Interviewer: How can a small protein cover hydrophobic side chains while satisfying the backbone and charged groups among them? That is the problem at this site on a bacterial YncE family protein.

The target: MARKVYVNLQDENVLAVIDPATDTVVGRYPVEGCQGNHGMALDPEHHRAFLACQGNDVLTVFNLDSHQAIAHLPMAKGADVVAFDPGLGRIYVACSIGAISVFQEDDPDHFRKLEDFPVEKKVHSLAVDVRTHRVYAPEEQEGGQPVARMVIFEAIAGAPAVSPEAGR

The starting 85-residue minibinder: MDDDDDFLDAVLKFLKEPVDKKKLKKILKYLAKELGIPDINGYFDLDEMFENMSDDEQENVLRMMAIILWKELQNKKGINYGVED

In silico complex, binder last:
């Protein structure tokens, strides 16, 4: 099947679309309402992209079919890497201020913030294991002291939107 | 450059497909070198952590670490890639 490559050009607030069969740019789309676009993750099944907008501290949800931003959700400061767990519909953003911002995709048109889960400062990256729903994040410090540590979090499935403690 | 595009395609394909632990460790060393991390064993002391893990568990942890470093490299370069299946 033909596939496309999406390129989030940091600080340009543009999503470029590349046809890998021809190595050509087939589209360039502004990401409205996003400042300082950093990390990106995709939900390819629903044709959505999730962009960490570090310049205005929002998670932007972009519709890959309409080429329009459809949601902006408040996010912790210093956002970088985004990861998506399609089995739970869960979005995770590493925020260097000392949080993992957690969001829920209820369906392709409805998104909500779940929490800012506290972690040490300077966590810039993370990955989610979609089989186990575990989130892996490297820590570079603890209480201001240098460490080299991988912290593993387990997500709780089925959290309802209205509970402030649903995801943990 | 076309060489940069070929590398990123290979990394994306590698991270989404099953590969053995030897290849994952090689990729981790490569990514750490690109990121300027001088001692990946000190950053990811994997042999000690893995002593009681199955091969499948070790492979999965190595894949997660490779994804972490790959995403850090993309952020350092100011370019983030996503592939639609």
């Amino acid at each position: 099947m033909a596939r496309k490559v999406y390129v989030n050009l940091q600080d340009e607030n543009v999503l470029a679309v590349i046809d890998p069969a021809t190595d050509t740019v087939v589209g360039r789309y502004p990401v409205e309402g996003c400042q300082g676009n950093h990390g990106m993750a995709l939900d390819p099944e629903h044709h959505r992209a999730f962009l960490a907008c570090q310049g205005n501290d929002v998670l932007t949800v972009f519709n890959l079919d309409s080429h329009q931003a459809i949601a902006h959700l408040p996010m912790a400061k210093g956002a970088d890497v985004v990861a998506f767990d399609p089995g739970l519909g869960r979005i995770y953003v590493a925020c260097s201020i000392g949080a993992i911002s957690v969001f829920q995709e209820d369906d392709p048109d409805h998104f909500r913030k779940l929490e800012d889960f506290p972690v040490e400062k300077k966590v810039h990256s993370l990955a989610v294991d979609v089989r186990t729903h575990r989130v892996y994040a490297p820590e570079e410090q603890e209480g201001g002291q240098p460490v080299a540590r991988m912290v593993i979090f387990e997500a709780i499935a089925g959290a309802p939107a209205v509970s402030p403690e649903a995801g943990r | 450059m076309d060489d940069d595009d070929d590398f990123l395609d290979a990394v994306l394909k590698f991270l989404k497909e099953p590969v053995d632990k030897k290849k994952l460790k090689k990729i981790l060393k490569y990514l750490a070198k690109e990121l300027g991390i001088p001692d990946i064993n000190g950053y990811f002391d994997l042999d000690e952590m893995f002593e009681n893990m199955s091969d499948d568990e070790q492979e999965n942890v190595l894949r997660m670490m490779a994804i972490i470093l790959w995403k850090e490299l993309q952020n350092k370069k100011g370019i983030n890639y996503g592939v639609e299946d």

Designer: All structures and binding outcomes here are computed, not measured. Each variant is compared with the parent sequence, the best so far, and only improvements carry forward.

Interviewer: Take binder glutamate 72 to proline and glutamate 84 to arginine. Glu72 touches target Ser125; Glu84 hydrogen-bonds to target Lys4, Tyr6 and His47. Does predicted binding rise?

Designer: No, it falls sharply, and no reliable complex emerges. Proline may disrupt its helix, though neither replacement is isolated.

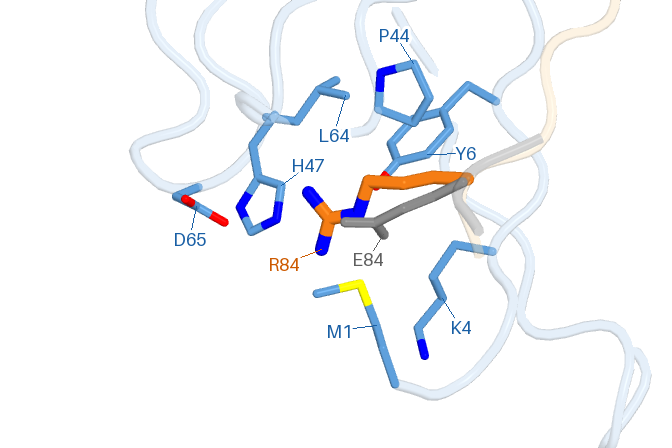
Glutamate 84 to arginine near target Tyr6 and His47, with the old side chain gray, the new orange and target residues blue. Each close-up shows one of several predicted models, with close polar atoms joined by dashes; the discussion ignores those that don't recur across predictions.

Interviewer: Are methionine 64 to proline and lysine 71 to glutamate bad news? Met64 rests against target Ala127, Asp129 and Tyr136; Lys71 meets target Val81 and Val82.

Designer: Yes, predicted binding suffers badly, again without a dependable pose. A mid-helix proline, the charge reversal or both could be responsible.

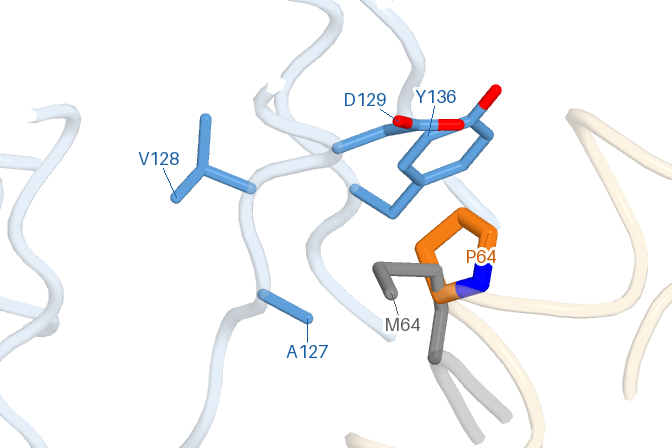
Methionine 64 to proline near target Ala127, Asp129 and Tyr136.

Interviewer: Would lysine 13 to phenylalanine with methionine 65 to alanine mature affinity? Lys13 has no stable contact; Met65 grazes target Met150.

Designer: Yes, predicted affinity improves greatly, making this the parent sequence. Neither position gains contacts, but binder Phe44 now pairs backbones with target Met150, and binder Asp45 meets target Arg149. Perhaps the binder repacks, letting that segment settle closer.

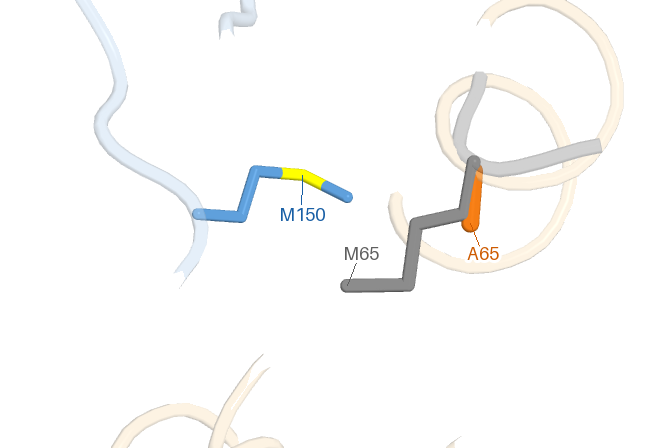
Methionine 65 to alanine beside target Met150.

Interviewer: Is glycine 78 to glutamine with glutamate 84 to arginine better, worse or the same? Gly78 pairs backbones with target Gln10; Glu84 bonds to target Lys4, Tyr6 and His47.

Designer: About the same, by prediction. Both keep their backbone bonds, and Arg84 adds a salt bridge to target Asp65 without evident benefit. This tolerance points toward Pro72 as the first variant's problem.

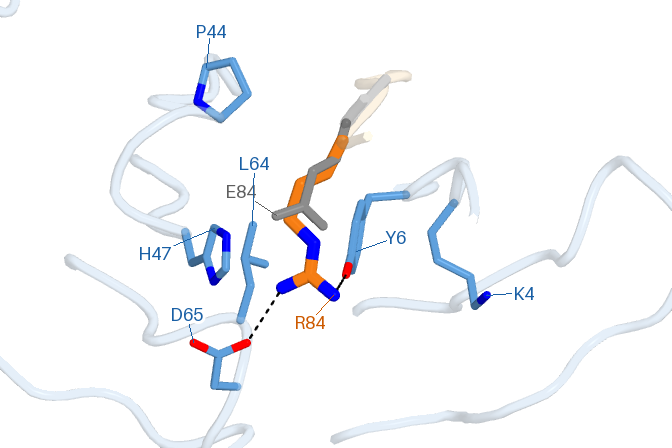
Glutamate 84 to arginine near target Tyr6, His47 and Asp65.

Interviewer: Does binding rise after asparagine 60 to valine and glycine 82 to asparagine? Asn60 hydrogen-bonds to target Asp129; Gly82 pairs backbones with target Tyr6.

Designer: No, it is predicted to fall. Val60 touches Asp129 without the hydrogen bond, Asn82 presses against target Met40 and Leu42, and binder Gly78 loses its backbone bond. Lost polarity or a crowded strand could explain it.

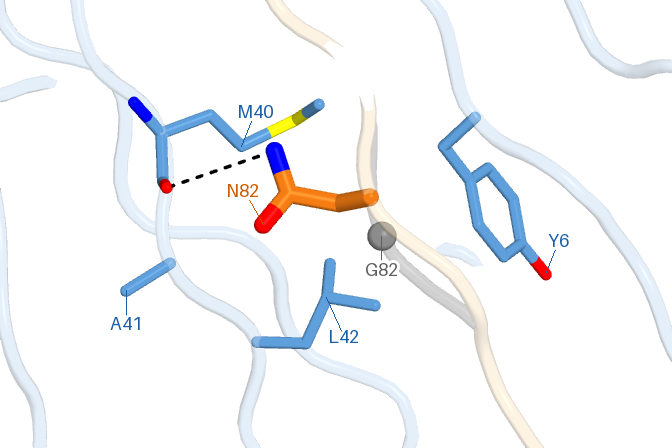
Glycine 82 to asparagine near target Tyr6, Met40 and Leu42.

Interviewer: Are isoleucine 40 to proline, glycine 42 to alanine and glycine 82 to alanine bad news? Ile40 lacks a steady partner, Gly42 skims target Ala148, and Gly82 bonds to target Tyr6.

Designer: No, good news: predicted binding rises, and all three carry forward. Ala82 keeps the backbone bond and reaches target Leu42, while the others gain no contacts. Its methyl may fill a small gap, though the credit cannot be separated.

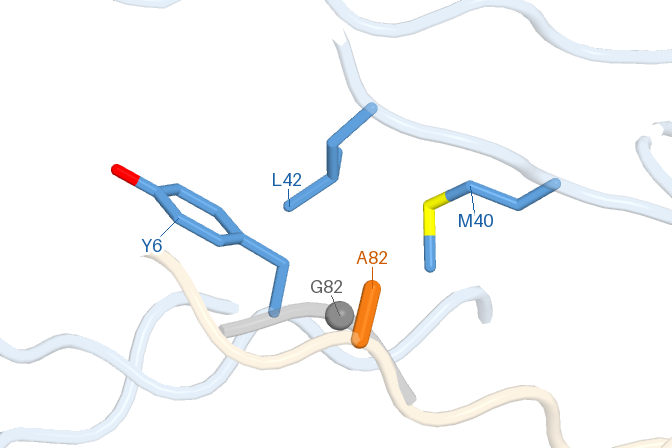
Glycine 82 to alanine near target Tyr6 and Leu42.

Interviewer: Would glutamate 17 to lysine, tyrosine 81 to histidine and alanine 82 to threonine mature affinity? Glu17 has no lasting contact, Tyr81 touches target Val7, and Ala82 meets target Tyr6 and Leu42.

Designer: No, they severely erode predicted affinity. His81 shifts to target Arg3 and Val5, and Thr82 loses the backbone bond to Tyr6, suggesting a displaced strand.

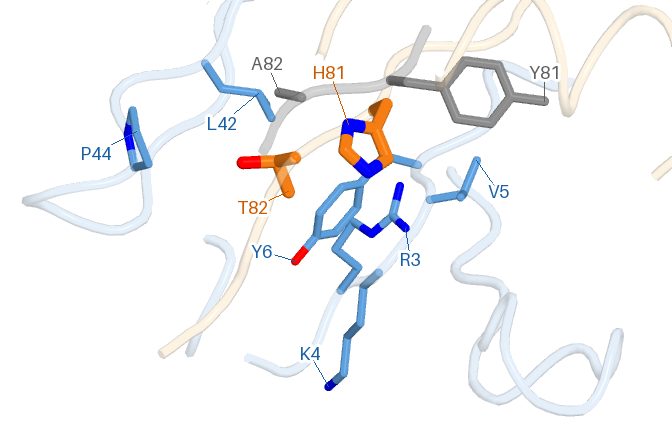
Tyrosine 81 to histidine and alanine 82 to threonine near target Val5 and Leu42, with the old binder overlaid on the new pose.

Interviewer: How does leucine 46 to phenylalanine with tyrosine 81 to asparagine compare? Leu46 brushes target Met150; Tyr81 lies against target Val7.

Designer: Worse, by prediction. Phe46 still only brushes Met150, and Asn81 makes just glancing contacts. The strand probably benefits from tyrosine's broad ring.

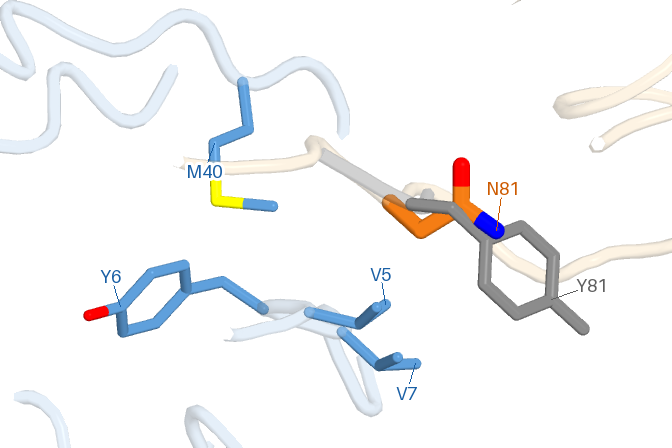
Tyrosine 81 to asparagine near target Val5 and Val7.

Interviewer: Does binding rise after phenylalanine 44 to tyrosine and aspartate 45 to glutamate? Phe44 packs and pairs backbones with target Met150; Asp45 touches target Arg149.

Designer: No, predicted binding falls steeply. Tyr44 scarcely reaches Met150, Glu45 disengages, and binder positions 43 and 44 lose their backbone bonds. This segment may fit too closely for even conservative enlargements.

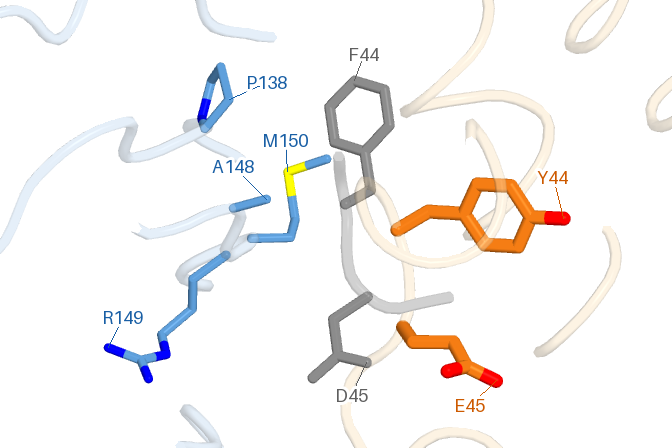
Phenylalanine 44 to tyrosine and aspartate 45 to glutamate near target Arg149 and Met150.

Interviewer: Are leucine 15 to methionine, alanine 42 to isoleucine and phenylalanine 44 to arginine bad news? Leu15 and Ala42 graze target Arg3 and Ala148 respectively; Phe44 holds target Met150.

Designer: Yes, modelled binding suffers greatly. Met15 and Ile42 remain peripheral, Arg44 finds no steady partner, and the same backbone bonds vanish. Both replacements of Phe44 add length and polarity, which this patch may resist.

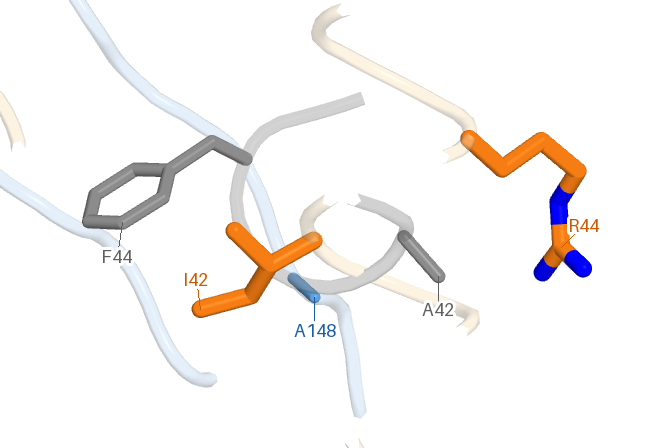
Phenylalanine 44 to arginine and alanine 42 to isoleucine near target Ala148, with the old binder overlaid on the new pose.

Interviewer: Would aspartate 45 to tryptophan, asparagine 60 to lysine and alanine 82 to valine mature affinity? Asp45 meets target Arg149, Asn60 target Asp129, and Ala82 target Tyr6 and Leu42.

Designer: No, predicted affinity erodes drastically. All three add bulk, but without a trustworthy pose, contacts cannot explain the loss.

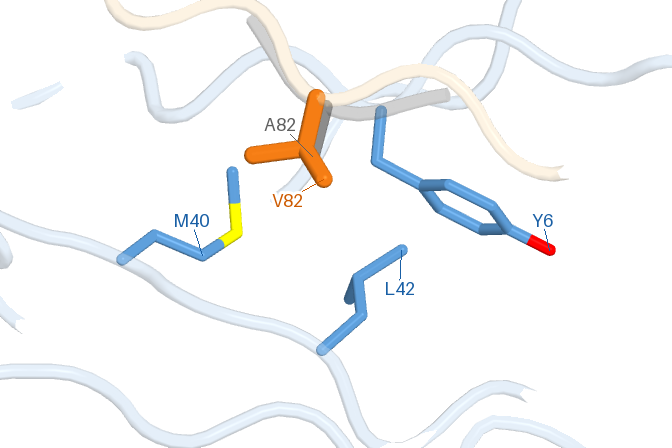
Alanine 82 to valine near target Tyr6 and Leu42.

Interviewer: Is aspartate 45 to glycine with glutamate 72 to leucine better, worse or the same? Asp45 touches target Arg149, and Glu72 target Ser125.

Designer: Better, by prediction, so both join the parent sequence. Leu72 covers target His124 and Ser125. Gly45 makes little contact, but binder Tyr43 gains a hydrogen bond to target Glu140, and binder Phe44 reaches target Pro138. Glycine's flexibility may help its neighbours settle.

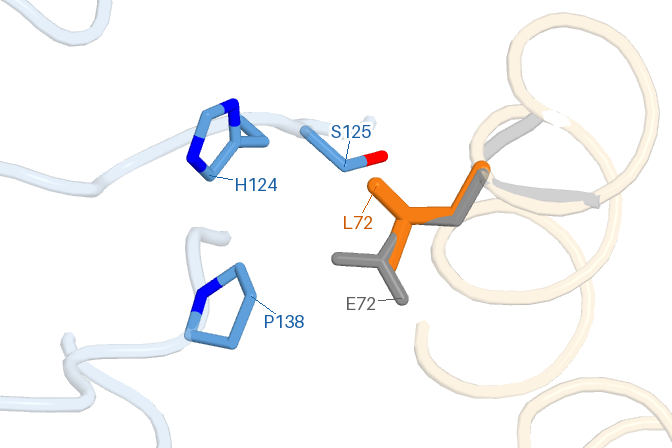
Glutamate 72 to leucine near target His124 and Ser125.

Interviewer: Does binding rise after aspartate 9 to isoleucine and leucine 72 to glutamate? Asp9 has no steady partner; Leu72 covers target His124 and Ser125.

Designer: No, predicted binding falls. Ile9 skims target Val5, while Glu72 loses His124, suggesting that a nonpolar side chain suits this spot.

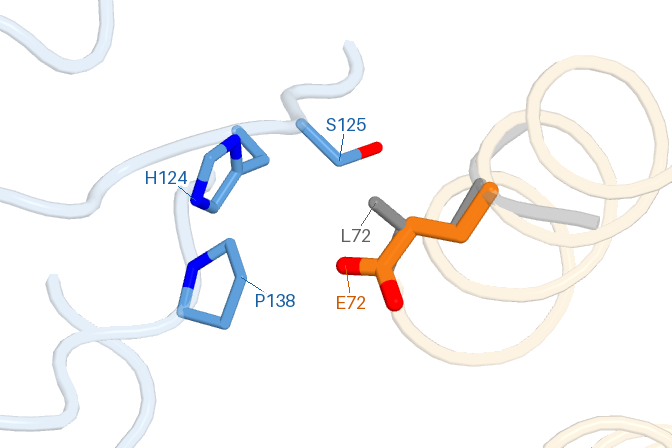
Leucine 72 to glutamate near target His124 and Ser125.

Interviewer: Are alanine 10 to glutamate, methionine 49 to leucine and asparagine 60 to threonine bad news? Ala10 lacks stable contacts, Met49 touches target Ile152, and Asn60 now bonds to target Asp129 and Arg131.

Designer: No, the prediction is neutral. Leu49 shifts to target Met150, and Thr60 keeps the Arg131 bond, so similar chemistry apparently suffices.

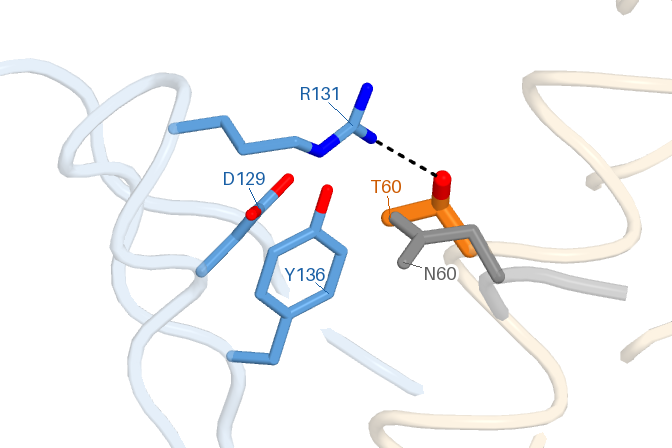
Asparagine 60 to threonine near target Asp129 and Arg131.

Interviewer: Would aspartate 9 to isoleucine, methionine 49 to leucine and asparagine 60 to threonine mature affinity? Again, Asp9 is unengaged, Met49 meets target Ile152, and Asn60 target Asp129 and Arg131.

Designer: No, predicted affinity stays about flat. Leu49 touches target Met150 and Ile152, and Thr60 bonds to Arg131. Ile9 seems tolerated, implicating Glu72 in their earlier joint decline.

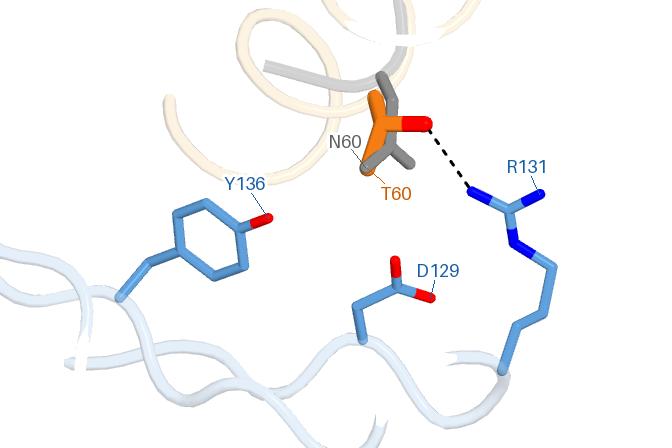
Asparagine 60 to threonine near target Asp129, Arg131 and Tyr136.

Interviewer: Which design is best overall?

Designer: The one carrying Phe13, Pro40, Ala42, Gly45, Ala65, Leu72 and Ala82, predicted to bind far better than the start: MDDDDDFLDAVLFFLKEPVDKKKLKKILKYLAKELGIPDPNAYFGLDEMFENMSDDEQENVLRMAAIILWKLLQNKKGINYAVED

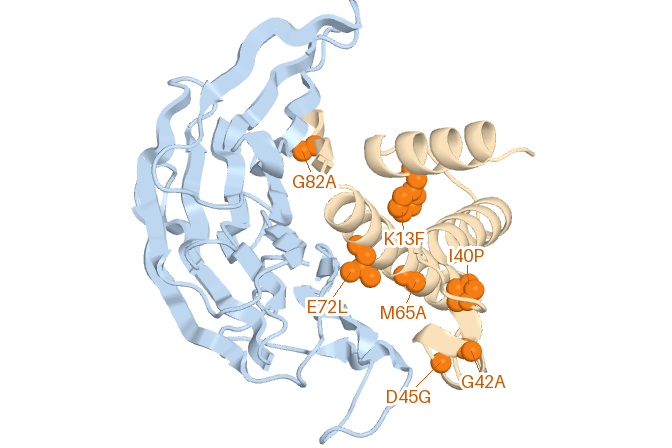
The final complex, target pale blue and binder pale orange, with side chains that differ from the start as orange spheres.

Interviewer: What does this target want from a binder?

Designer: The predictions favor three contact regions, though grouped replacements leave individual preferences uncertain. A binder strand pairs with target Lys4, Tyr6 and Asn8, preferably with tyrosine at 81 and a small alanine at 82. A helix lays hydrophobic Met64, Ile67, Ile68 and Leu72 across the target surface around His124, Ala127 and Tyr136, with a small hydrogen-bonding residue at 60. Binder Tyr43 and Phe44 pair backbones with target Arg149 and Met150, followed by a flexible Gly45.

They disfavor proline within that helix, glutamate at 72, smaller polar residues at 81, and added bulk at 44, 45 or 82.